Reshaping a nanobody against a cytoplasmic protein from Enterobacterales

The target is a cytoplasmic protein from Enterobacterales, or possibly one domain of it. The site consists mainly of loops and strands that mix aromatic, aliphatic and polar side chains.

Target sequence: MQGADIQRIAIEAAERLPAAESSYPFGPAHQVYKVCGKVFLLLTVLRGVPIITLKCQPQQAELHRAIYPSITAGYHMNKQHWITVYPGDALSEGLIQQLVGDSYQQVVKGIPASRRPVWVG

Starting nanobody: QVQLVESGGGSVQPGGSLRLSCVVSGYTFGIVYVGWFRQVPGKGLEWVSGIFTDDGITYYADSVKGRFTISQDNAKNTVYLQMNSLKPEDTAMYYCAATRFYSDGTTLTRYWGKGTQVTVSS

The predicted pose of the binder on its target:
């Protein structure tokens, strides 16, 4: 799977998620998706290579890095909780969709007021 | 808390050069990016250039590629913007901004300087 396809699939998956918003906090080359102000997907071109970076449960991050040569520890991010996906032949559209959805769920799960009826503030 | 102070602005003729400095002070842990932005009166804010402070990788807007160079001196907590071959359309208020990424990776905080004026007049 080539980097342009990885990014297109990731963007399409992120755009379907509730309250997902994109911005370019580091300039037009760095697209960032947030939910409730929290980052769950980053897209950029690193040394000419299109990549995505996602939040991942640490045990799953370890497993993905062991299975997929094109999955590494998160670029600029916490290495235990984030992965970076490079172009690679073993990648599938279904895997990219799953990784985006899982990242979103991890971030939403961490939002303190998600189970309370009233937001303080 | 993070403070940013820009300096080095001024007036120059077309074709001239200026070097802007952005001194980043305070609690800088987790700052991963410093960017330069500019604003022409009556127009929106335009991203100019940025540097990732951990690995030094730089990015430029198409309008300044080949003329501007961003760099850093980590010993001085300073980011520079070398502006060569200046044009009248480069006239703007220039701001630096630092971006902190917390270790969990979900919270982004940006800190802005007050700006430094650059004027390129024929």
């Amino acid at each position: 799977m080539q980097g342009a396809d990885i990014q297109r699939i990731a963007i399409e998956a992120a755009e379907r998620l509730p309250a997902a918003e994109s911005s370019y906090p580091f300039g037009p080359a760095h697209q960032v998706y947030k939910v409730c102000g929290k980052v769950f997907l980053l897209l950029t071109v690193l040394r000419g290579v299109p990549i995505i970076t996602l939040k991942c449960q640490p045990q799953q991050a370890e497993l993905h890095r062991a299975i997929y040569p094109s999955i590494t520890a998160g670029y600029h991010m916490n290495k235990q909780h984030w992965i970076t996906v490079y172009p690679g032949d073993a990648l599938s559209e279904g895997l990219i969709q799953q990784l985006v959805g899982d990242s979103y769920q991890q971030v939403v799960k961490g939002i303190p007021a998600s189970r309370r009826p009233v937001w303080v503030g | 808390q993070v403070q940013l102070v820009e300096s080095g602005g001024g007036s120059v003729q077309p074709g001239g050069s200026l070097r802007l400095s952005c001194v980043v002070s305070g609690y800088t842990f987790g700052i991963v990016y410093v960017g330069w932005f500019r604003q022409v009166p009556g127009k929106g804010l335009e991203w100019v250039s940025g540097i990732f402070t951990d690995d030094g990788i730089t990015y430029y807007a198409d309008s300044v590629k080949g003329r501007f160079t961003i760099s850093q001196d980590n010993a001085k907590n300073t980011v520079y913007l070398q502006m060569n071959s200046l044009k009248p359309e480069d006239t703007a208020m220039y701001y630096c901004a630092a971006t902190r990424f917390y270790s969990d990776g979900t919270t982004l905080t940006r800190y802005w300087g007050k700006g430094t004026q650059v004027t390129v007049s024929s």

At the outset, the nanobody surrounds target Phe26 with side chains from all three of its binding loops, CDR1, CDR2 and CDR3. CDR2 also reaches target Tyr75 and His76, while CDR3 pairs with the backbone of target Val39. Numbering is sequential along each chain. Each mutant is compared with the parent sequence, the best design so far. All structures and outcomes here are computed predictions, untested by experiment.

1. What happens with serine in place of Gly105 and alanine in place of Thr106? In CDR3, Gly105 grazes target Met77 and Trp82, while Thr106 rests on Lys38, Lys55 and Trp82 and pairs with the Val39 backbone. The modelled interface improves, and this mutant becomes the parent sequence. Ala106 keeps the pairing and fits against target Val39 and Trp82, and Ser105 adds a backbone hydrogen bond to target Lys38. The loop may sit better, though neither mutation can claim the credit alone.

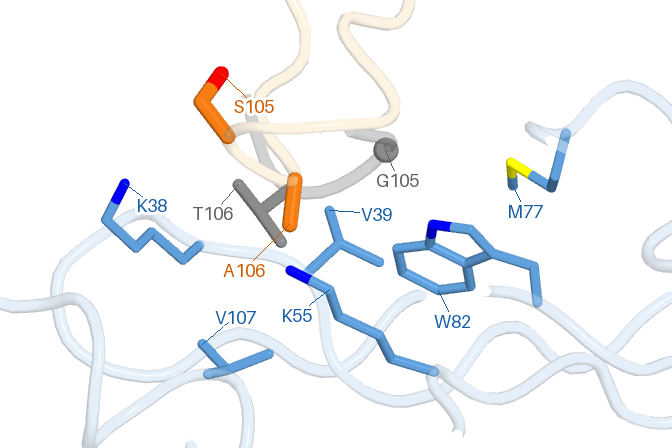
Serine in place of Gly105 and alanine in place of Thr106, with old side chains gray, new ones orange, and target residues including Lys38, Val39 and Trp82 blue. In every panel, a dashed line is a polar contact in that particular model; only those that persist from model to model count as bonds in the text.

2. Does valine in place of Thr53 matter? This CDR2 threonine has no lasting contact with the target. The prediction is essentially unchanged, and the parent sequence stays. Valine makes no steady contact either, which probably explains why trading a hydroxyl for a methyl counts for little.

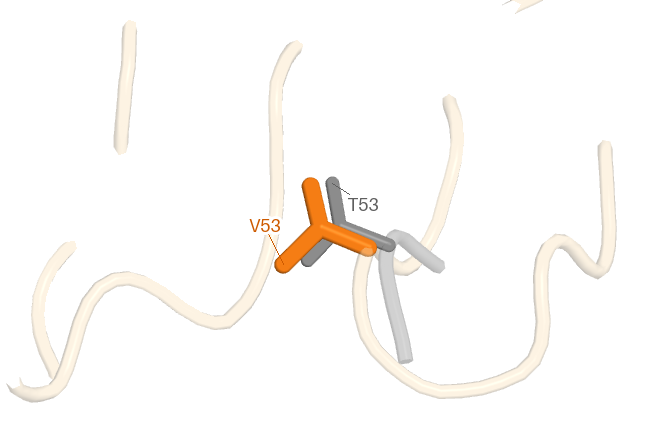
Valine in place of Thr53, with no target residue near enough to draw.

3. What about isoleucine in place of the binder's Val32, a CDR1 residue that just brushes target His76? This mutant is a better predicted binder and is carried forward. Ile32 lightly touches both Phe26 and His76 of the target. Its extra carbon may fill a little space, but such faint contacts do not fully explain the gain.

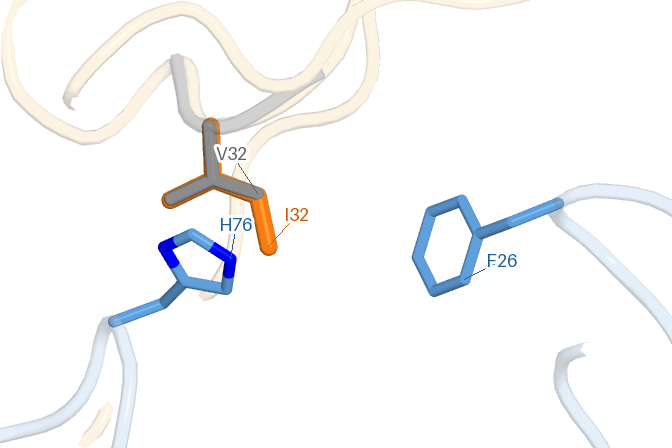
Isoleucine in place of binder Val32, beside target Phe26 and His76.

4. How does glutamine fare in place of Ile32, at the edge of target Phe26 and His76? It underperforms in silico, so isoleucine stays. Gln32 hydrogen-bonds to the backbone of target His76, while binder Asp55 stops packing against target Tyr75. The new bond may not repay the cost of stripping water from an amide.

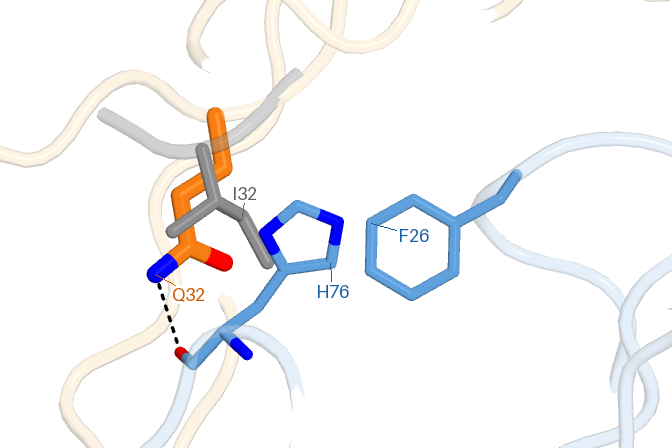
Glutamine in place of Ile32, beside target Phe26 and His76.

5. What follows from methionine in place of Tyr33 and leucine in place of Thr107? Tyr33, in CDR1, lies against target Phe26 and hydrogen-bonds to its backbone; Thr107, in CDR3, skims target Gly37 and Lys38. The calculation disfavors the pair, and it is dropped. Leu107 leans on target Lys38. Met33 still meets target Phe26 but lacks the hydrogen bond, and binder Phe52 loses its contact with that ring. Either mutation could be responsible.

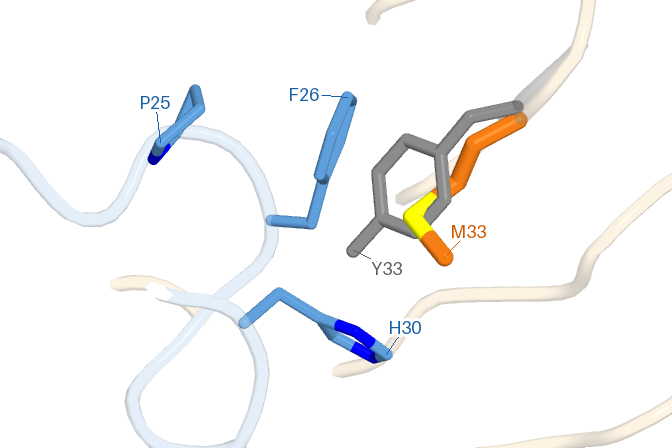
Methionine in place of Tyr33, with target Pro25, Phe26 and His30.

6. And if methionine in place of Tyr33 comes with alanine in place of Asp54? Tyr33 holds target Phe26, and Asp54, in CDR2, touches and hydrogen-bonds to target His76. The result is a poorer predicted binder, also set aside. Met33 reaches target Phe26 and His30, and Ala54 hardly meets His76. Binder Phe52 and Leu108 both let go of target Phe26, so looser packing there is a plausible cause.

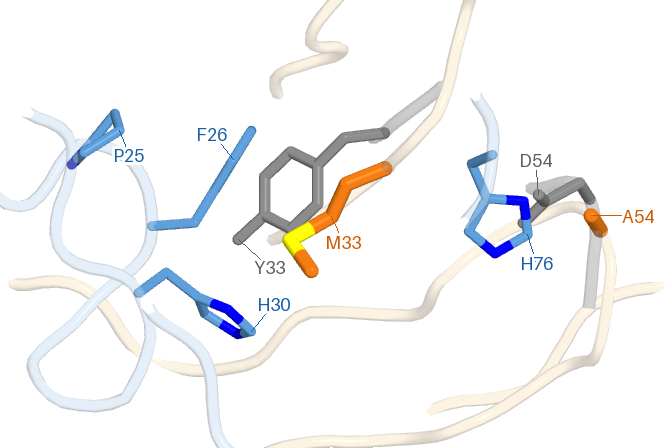
Methionine in place of Tyr33 and alanine in place of Asp54, with target Pro25, Phe26, His30 and His76.

7. What do alanine in place of Asp54 and leucine in place of Thr107 do together? The aspartate bonds to target His76, and the threonine borders target Gly37 and Lys38. The mutant comes out about level with the parent sequence, which is retained. The His76 bond disappears, while Leu107 and Ala106 settle against target Lys38. Since the pair is tolerated, suspicion for the previous two results falls on Met33.

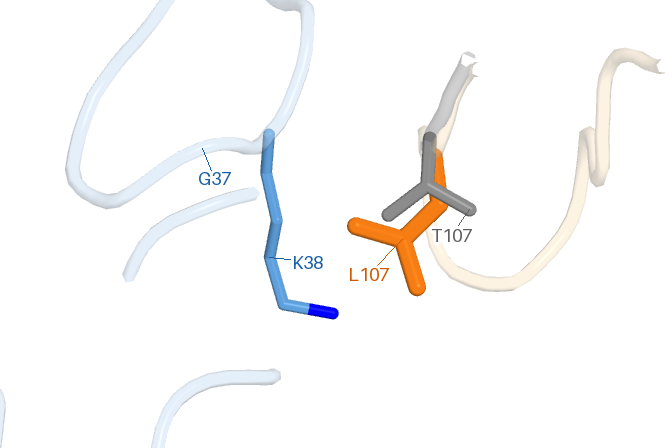
Leucine in place of Thr107, near target Gly37 and Lys38.

8. What does methionine in place of Tyr33 do alone, given that the tyrosine engages target Phe26 by both packing and a hydrogen bond? It is predicted to destabilize the complex and is not kept. Met33 retains only the packing, and binder Phe52 again parts from target Phe26. In these surroundings, a flexible thioether apparently cannot stand in for the ring and its hydroxyl.

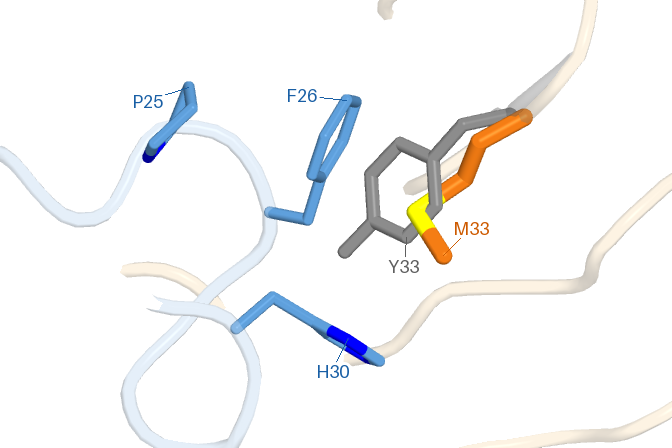
Methionine in place of Tyr33, near target Pro25, Phe26 and His30.

9. What comes of glycine in place of Asp54, tryptophan in place of Tyr59, histidine in place of Asp104 and alanine in place of Arg110? The old residues hydrogen-bond to target His76, Val45, Lys55 and Pro25, respectively, and Tyr59, in CDR2, also covers target Ala29 and His30. The modelled interface deteriorates sharply, and the parent sequence stands. Only His104 preserves its bond, which runs through the backbone. Trp59 keeps its packing, but Ala110 falls out of contact. The lost polar anchors probably add up.

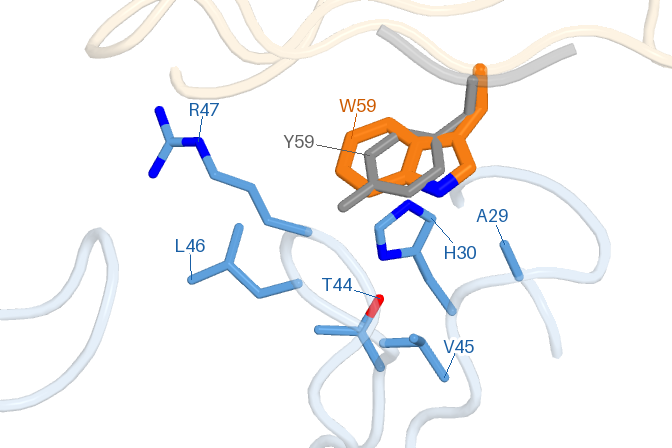
Tryptophan in place of Tyr59, with target residues including Ala29, His30 and Val45.

10. How about leucine in place of Tyr59, isoleucine in place of both Phe101 and Ser103, and arginine in place of Asp104? Tyr59 spans target Ala29, His30 and Val45. In CDR3, Phe101 nestles among target Val39, Met77 and Trp82, Ser103 bonds to target Asn78 and Trp82, and Asp104 to target Lys55. This is a far poorer predicted binder and is discarded. Leu59 retains only target His30, and Ile101 only Met77; Ile103 loses the serine's bonds, while Arg104 keeps its backbone bond. The aliphatic replacements likely cover less surface than the rings, though no single mutation is isolated.

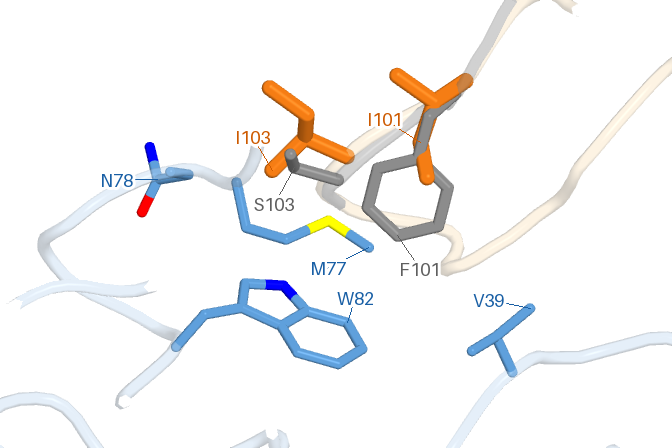
Isoleucine in place of both Phe101 and Ser103, with target Val39, Met77, Asn78 and Trp82.

11. What is the effect of tyrosine in place of Phe101 and phenylalanine in place of Leu108? Phe101 contacts target Val39, Met77 and Trp82, and Leu108 bridges target Phe26 and Val39. The mutant underperforms badly in silico and goes no further. Phe108 keeps the same partners, while Tyr101 leaves target Val39 and hydrogen-bonds to Trp82. Binder Ser103 and Asp104 lose their hydrogen bonds, suggesting that the added bulk displaces CDR3.

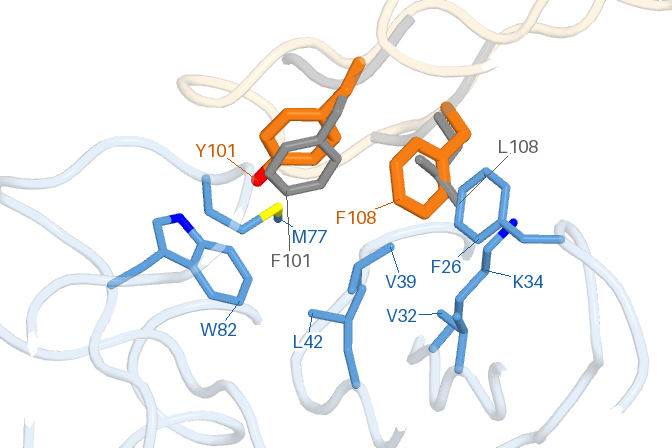
Tyrosine in place of Phe101 and phenylalanine in place of Leu108, with target residues including Phe26, Val39, Met77 and Trp82.

12. What if we have methionine in place of Ile32, aspartate in place of Ser105, asparagine in place of Ala106 and alanine in place of Leu108? Ile32 brushes target Phe26 and His76, while the CDR3 trio engages target Lys38, Val39, Trp82 and Phe26. The calculation strongly disfavors this mutant, and nothing is kept. Met32 packs against target His76 and Asn106 bonds to target Lys55, but Asp105 loses the Lys38 bond and Ala108 has no steady partner. A weakened CDR3 grip may outweigh the gains.

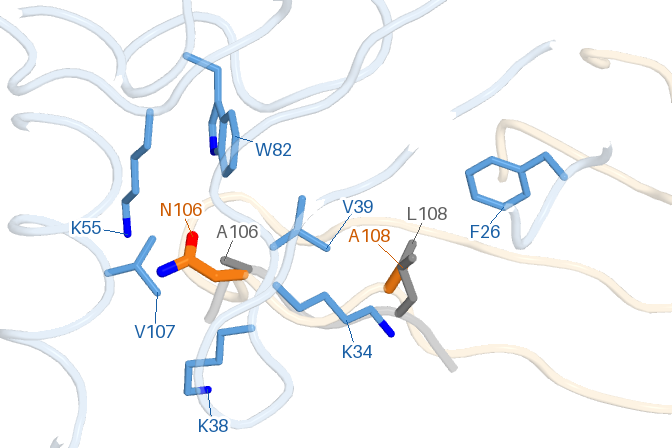
Asparagine in place of Ala106 and alanine in place of Leu108, with target residues including Phe26, Lys38, Val39 and Lys55.

13. How does CDR2 respond to valine in place of Phe52 and phenylalanine in place of Ile57? Phe52 sits among target Phe26, His30 and His76, and Ile57 lies along target Leu46 and Arg47. Predicted binding is much poorer, so the parent sequence remains. The mutant cannot be placed reliably on the target, leaving no contacts to explain the result.

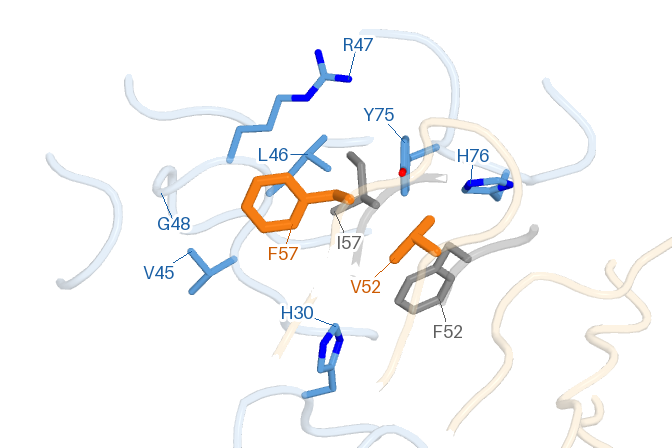
Valine in place of Phe52 and phenylalanine in place of Ile57, with target residues including His30, Leu46, Arg47 and His76.

14. Where do serine in place of Asp55, histidine in place of Tyr59, threonine in place of Ser103 and isoleucine in place of Leu108 lead? The first three hydrogen-bond to target Tyr75, Val45 and Asn78, respectively, and Leu108 touches target Phe26 and Val39. The mutations are predicted to destabilize the complex greatly and are dropped. Ile108 adds target Pro25, but those hydrogen bonds vanish and His59 retains only target Ala29. The combined losses are the likely cause.

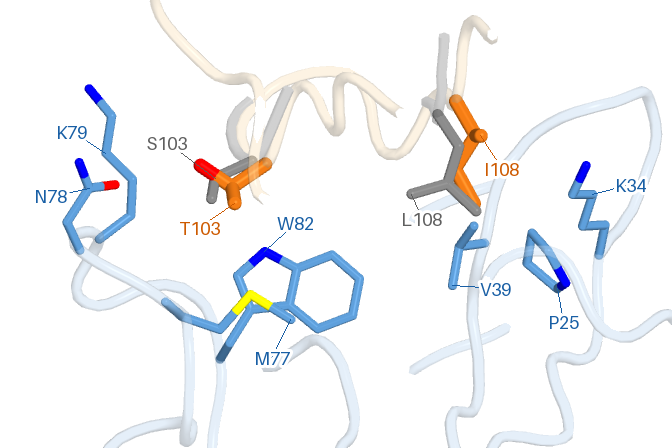
Threonine in place of Ser103 and isoleucine in place of Leu108, with target residues including Pro25, Val39, Asn78 and Trp82.

15. What would you expect from phenylalanine in place of Tyr33, glutamate in place of Asp55, proline in place of Ser105 and isoleucine in place of Leu108? The first three hydrogen-bond to target Phe26, Tyr75 and Lys38, respectively; Leu108 rests on target Phe26 and Val39. The modelled interface deteriorates severely, and the parent sequence holds. Glu55 gains a salt bridge to target Arg47 and Ile108 spreads its contacts, yet Phe33 and Pro105 pack without hydrogen bonding. Those losses, or proline's constraint on the backbone, may dominate.

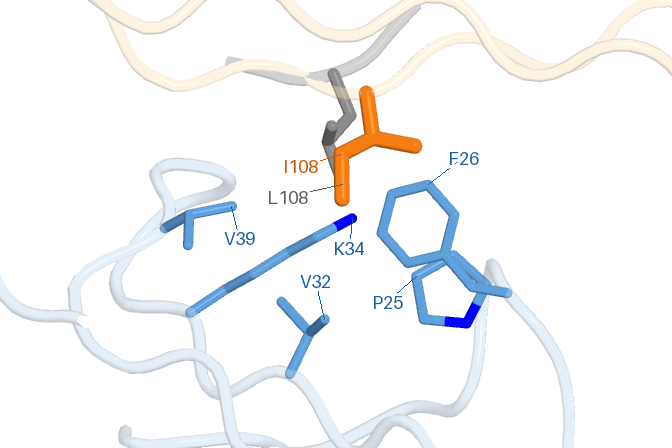
Isoleucine in place of Leu108, with target Pro25, Phe26, Val32, Lys34 and Val39.

16. What about alanine alone in place of Asp54, the hydrogen-bond partner of target His76? The calculation finds little difference, and the parent sequence is kept. Ala54 only grazes the histidine, so that bond appears dispensable, perhaps because water can replace it.

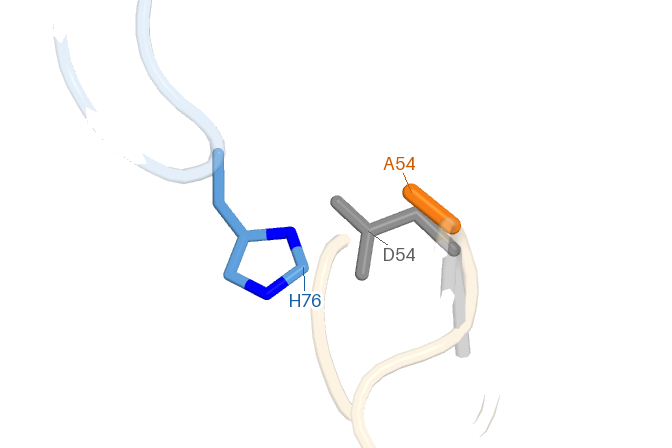
Alanine in place of Asp54, beside target His76.

17. How do methionine in place of Tyr33, alanine in place of both Asp54 and Thr99, and isoleucine in place of Arg110 behave together? Tyr33 and Thr99 flank target Phe26, Asp54 bonds to target His76, and Arg110 to the backbone of target Pro25. The mutant outperforms in silico and becomes the parent sequence. Met33, Ala99, Ile110 and framework Phe37 all meet target Phe26, while binder Phe52 and Leu108 withdraw from it; Ala54 skims target His76. Relative to mutant 6, the two added CDR3 mutations reverse the outcome, possibly by forming a more hydrophobic pocket that suits methionine. Their separate shares are unknown.

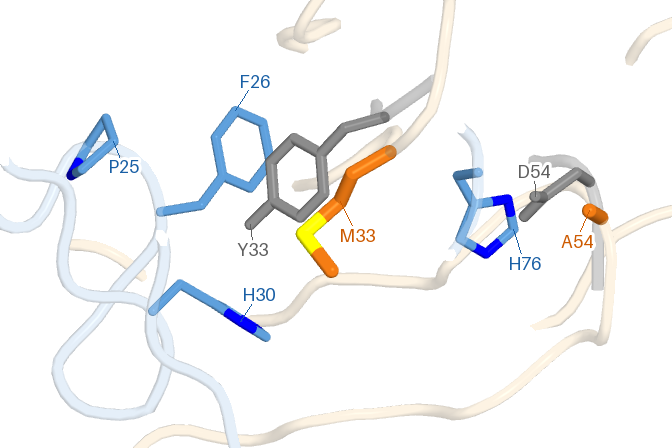
Methionine in place of Tyr33 and alanine in place of Asp54, near target Pro25, Phe26, His30 and His76.

18. What happens with lysine in place of Ile57, methionine in place of Ala97, histidine in place of Phe101 and isoleucine in place of Thr107? Ile57 touches target Arg47, Ala97 target Phe26, and Phe101 target Val39, Met77 and Trp82; Thr107 skirts target Gly37 and Lys38. The mutant is heavily disfavored by the calculation and is not adopted. Its placement is too uncertain to read contacts from, so crowding by Met97 or lost hydrophobic packing remains conjecture.

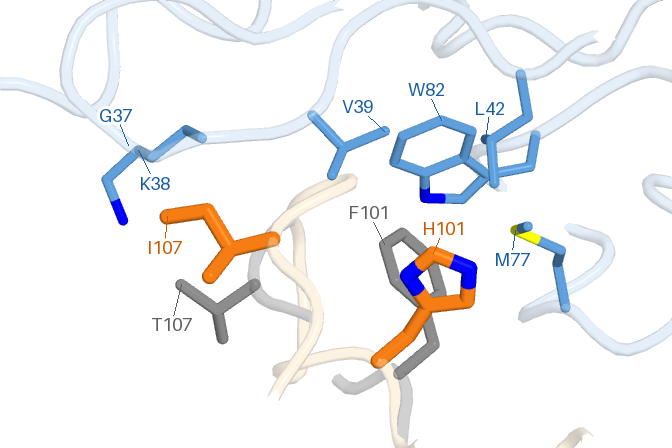
Histidine in place of Phe101 and isoleucine in place of Thr107, overlaid on the parent's pose, with target residues including Lys38, Val39, Met77 and Trp82.

The best design overall is mutant 17, a far better predicted binder than the start, with a confidently modelled interface. It carries Ile32, Met33, Ala54, Ala99, Ser105, Ala106 and Ile110.

Final sequence: QVQLVESGGGSVQPGGSLRLSCVVSGYTFGIIMVGWFRQVPGKGLEWVSGIFTADGITYYADSVKGRFTISQDNAKNTVYLQMNSLKPEDTAMYYCAAARFYSDSATLTIYWGKGTQVTVSS

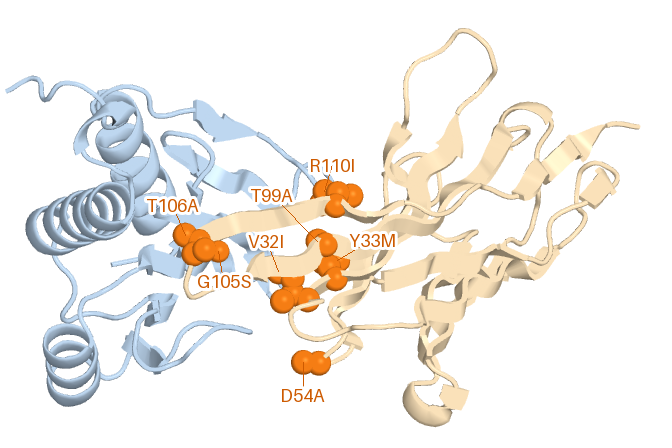
The whole final complex, with the target pale blue, the binder pale orange and side chains that differ from the start as orange spheres.

What does this target want from a binder? The predictions favor a hydrophobic enclosure for target Phe26, built from binder Met33, Phe37, Trp47, Ala97, Ala99 and Ile110, with isoleucine nearby at 32. Methionine at 33 is favored only alongside Ala99 and Ile110; in the other backgrounds tried, tyrosine does better. Along target Lys38 and Val39, the predictions favor the small pair Ser105 and Ala106, bonding through the backbone. Binder positions 53, 54 and 107 tolerate the replacements seen in the neutral mutants.

They also favor keeping the binder's aromatic Phe52, Tyr59 and Phe101, aliphatic Ile57 and Leu108, and hydrogen-bonding Asp55 and Ser103, although that evidence comes from combined mutations. The changes to avoid, by these calculations, are shrinking those rings, adding bulk at 101 and 108 together, and giving up several hydrogen bonds at once for a new contact elsewhere.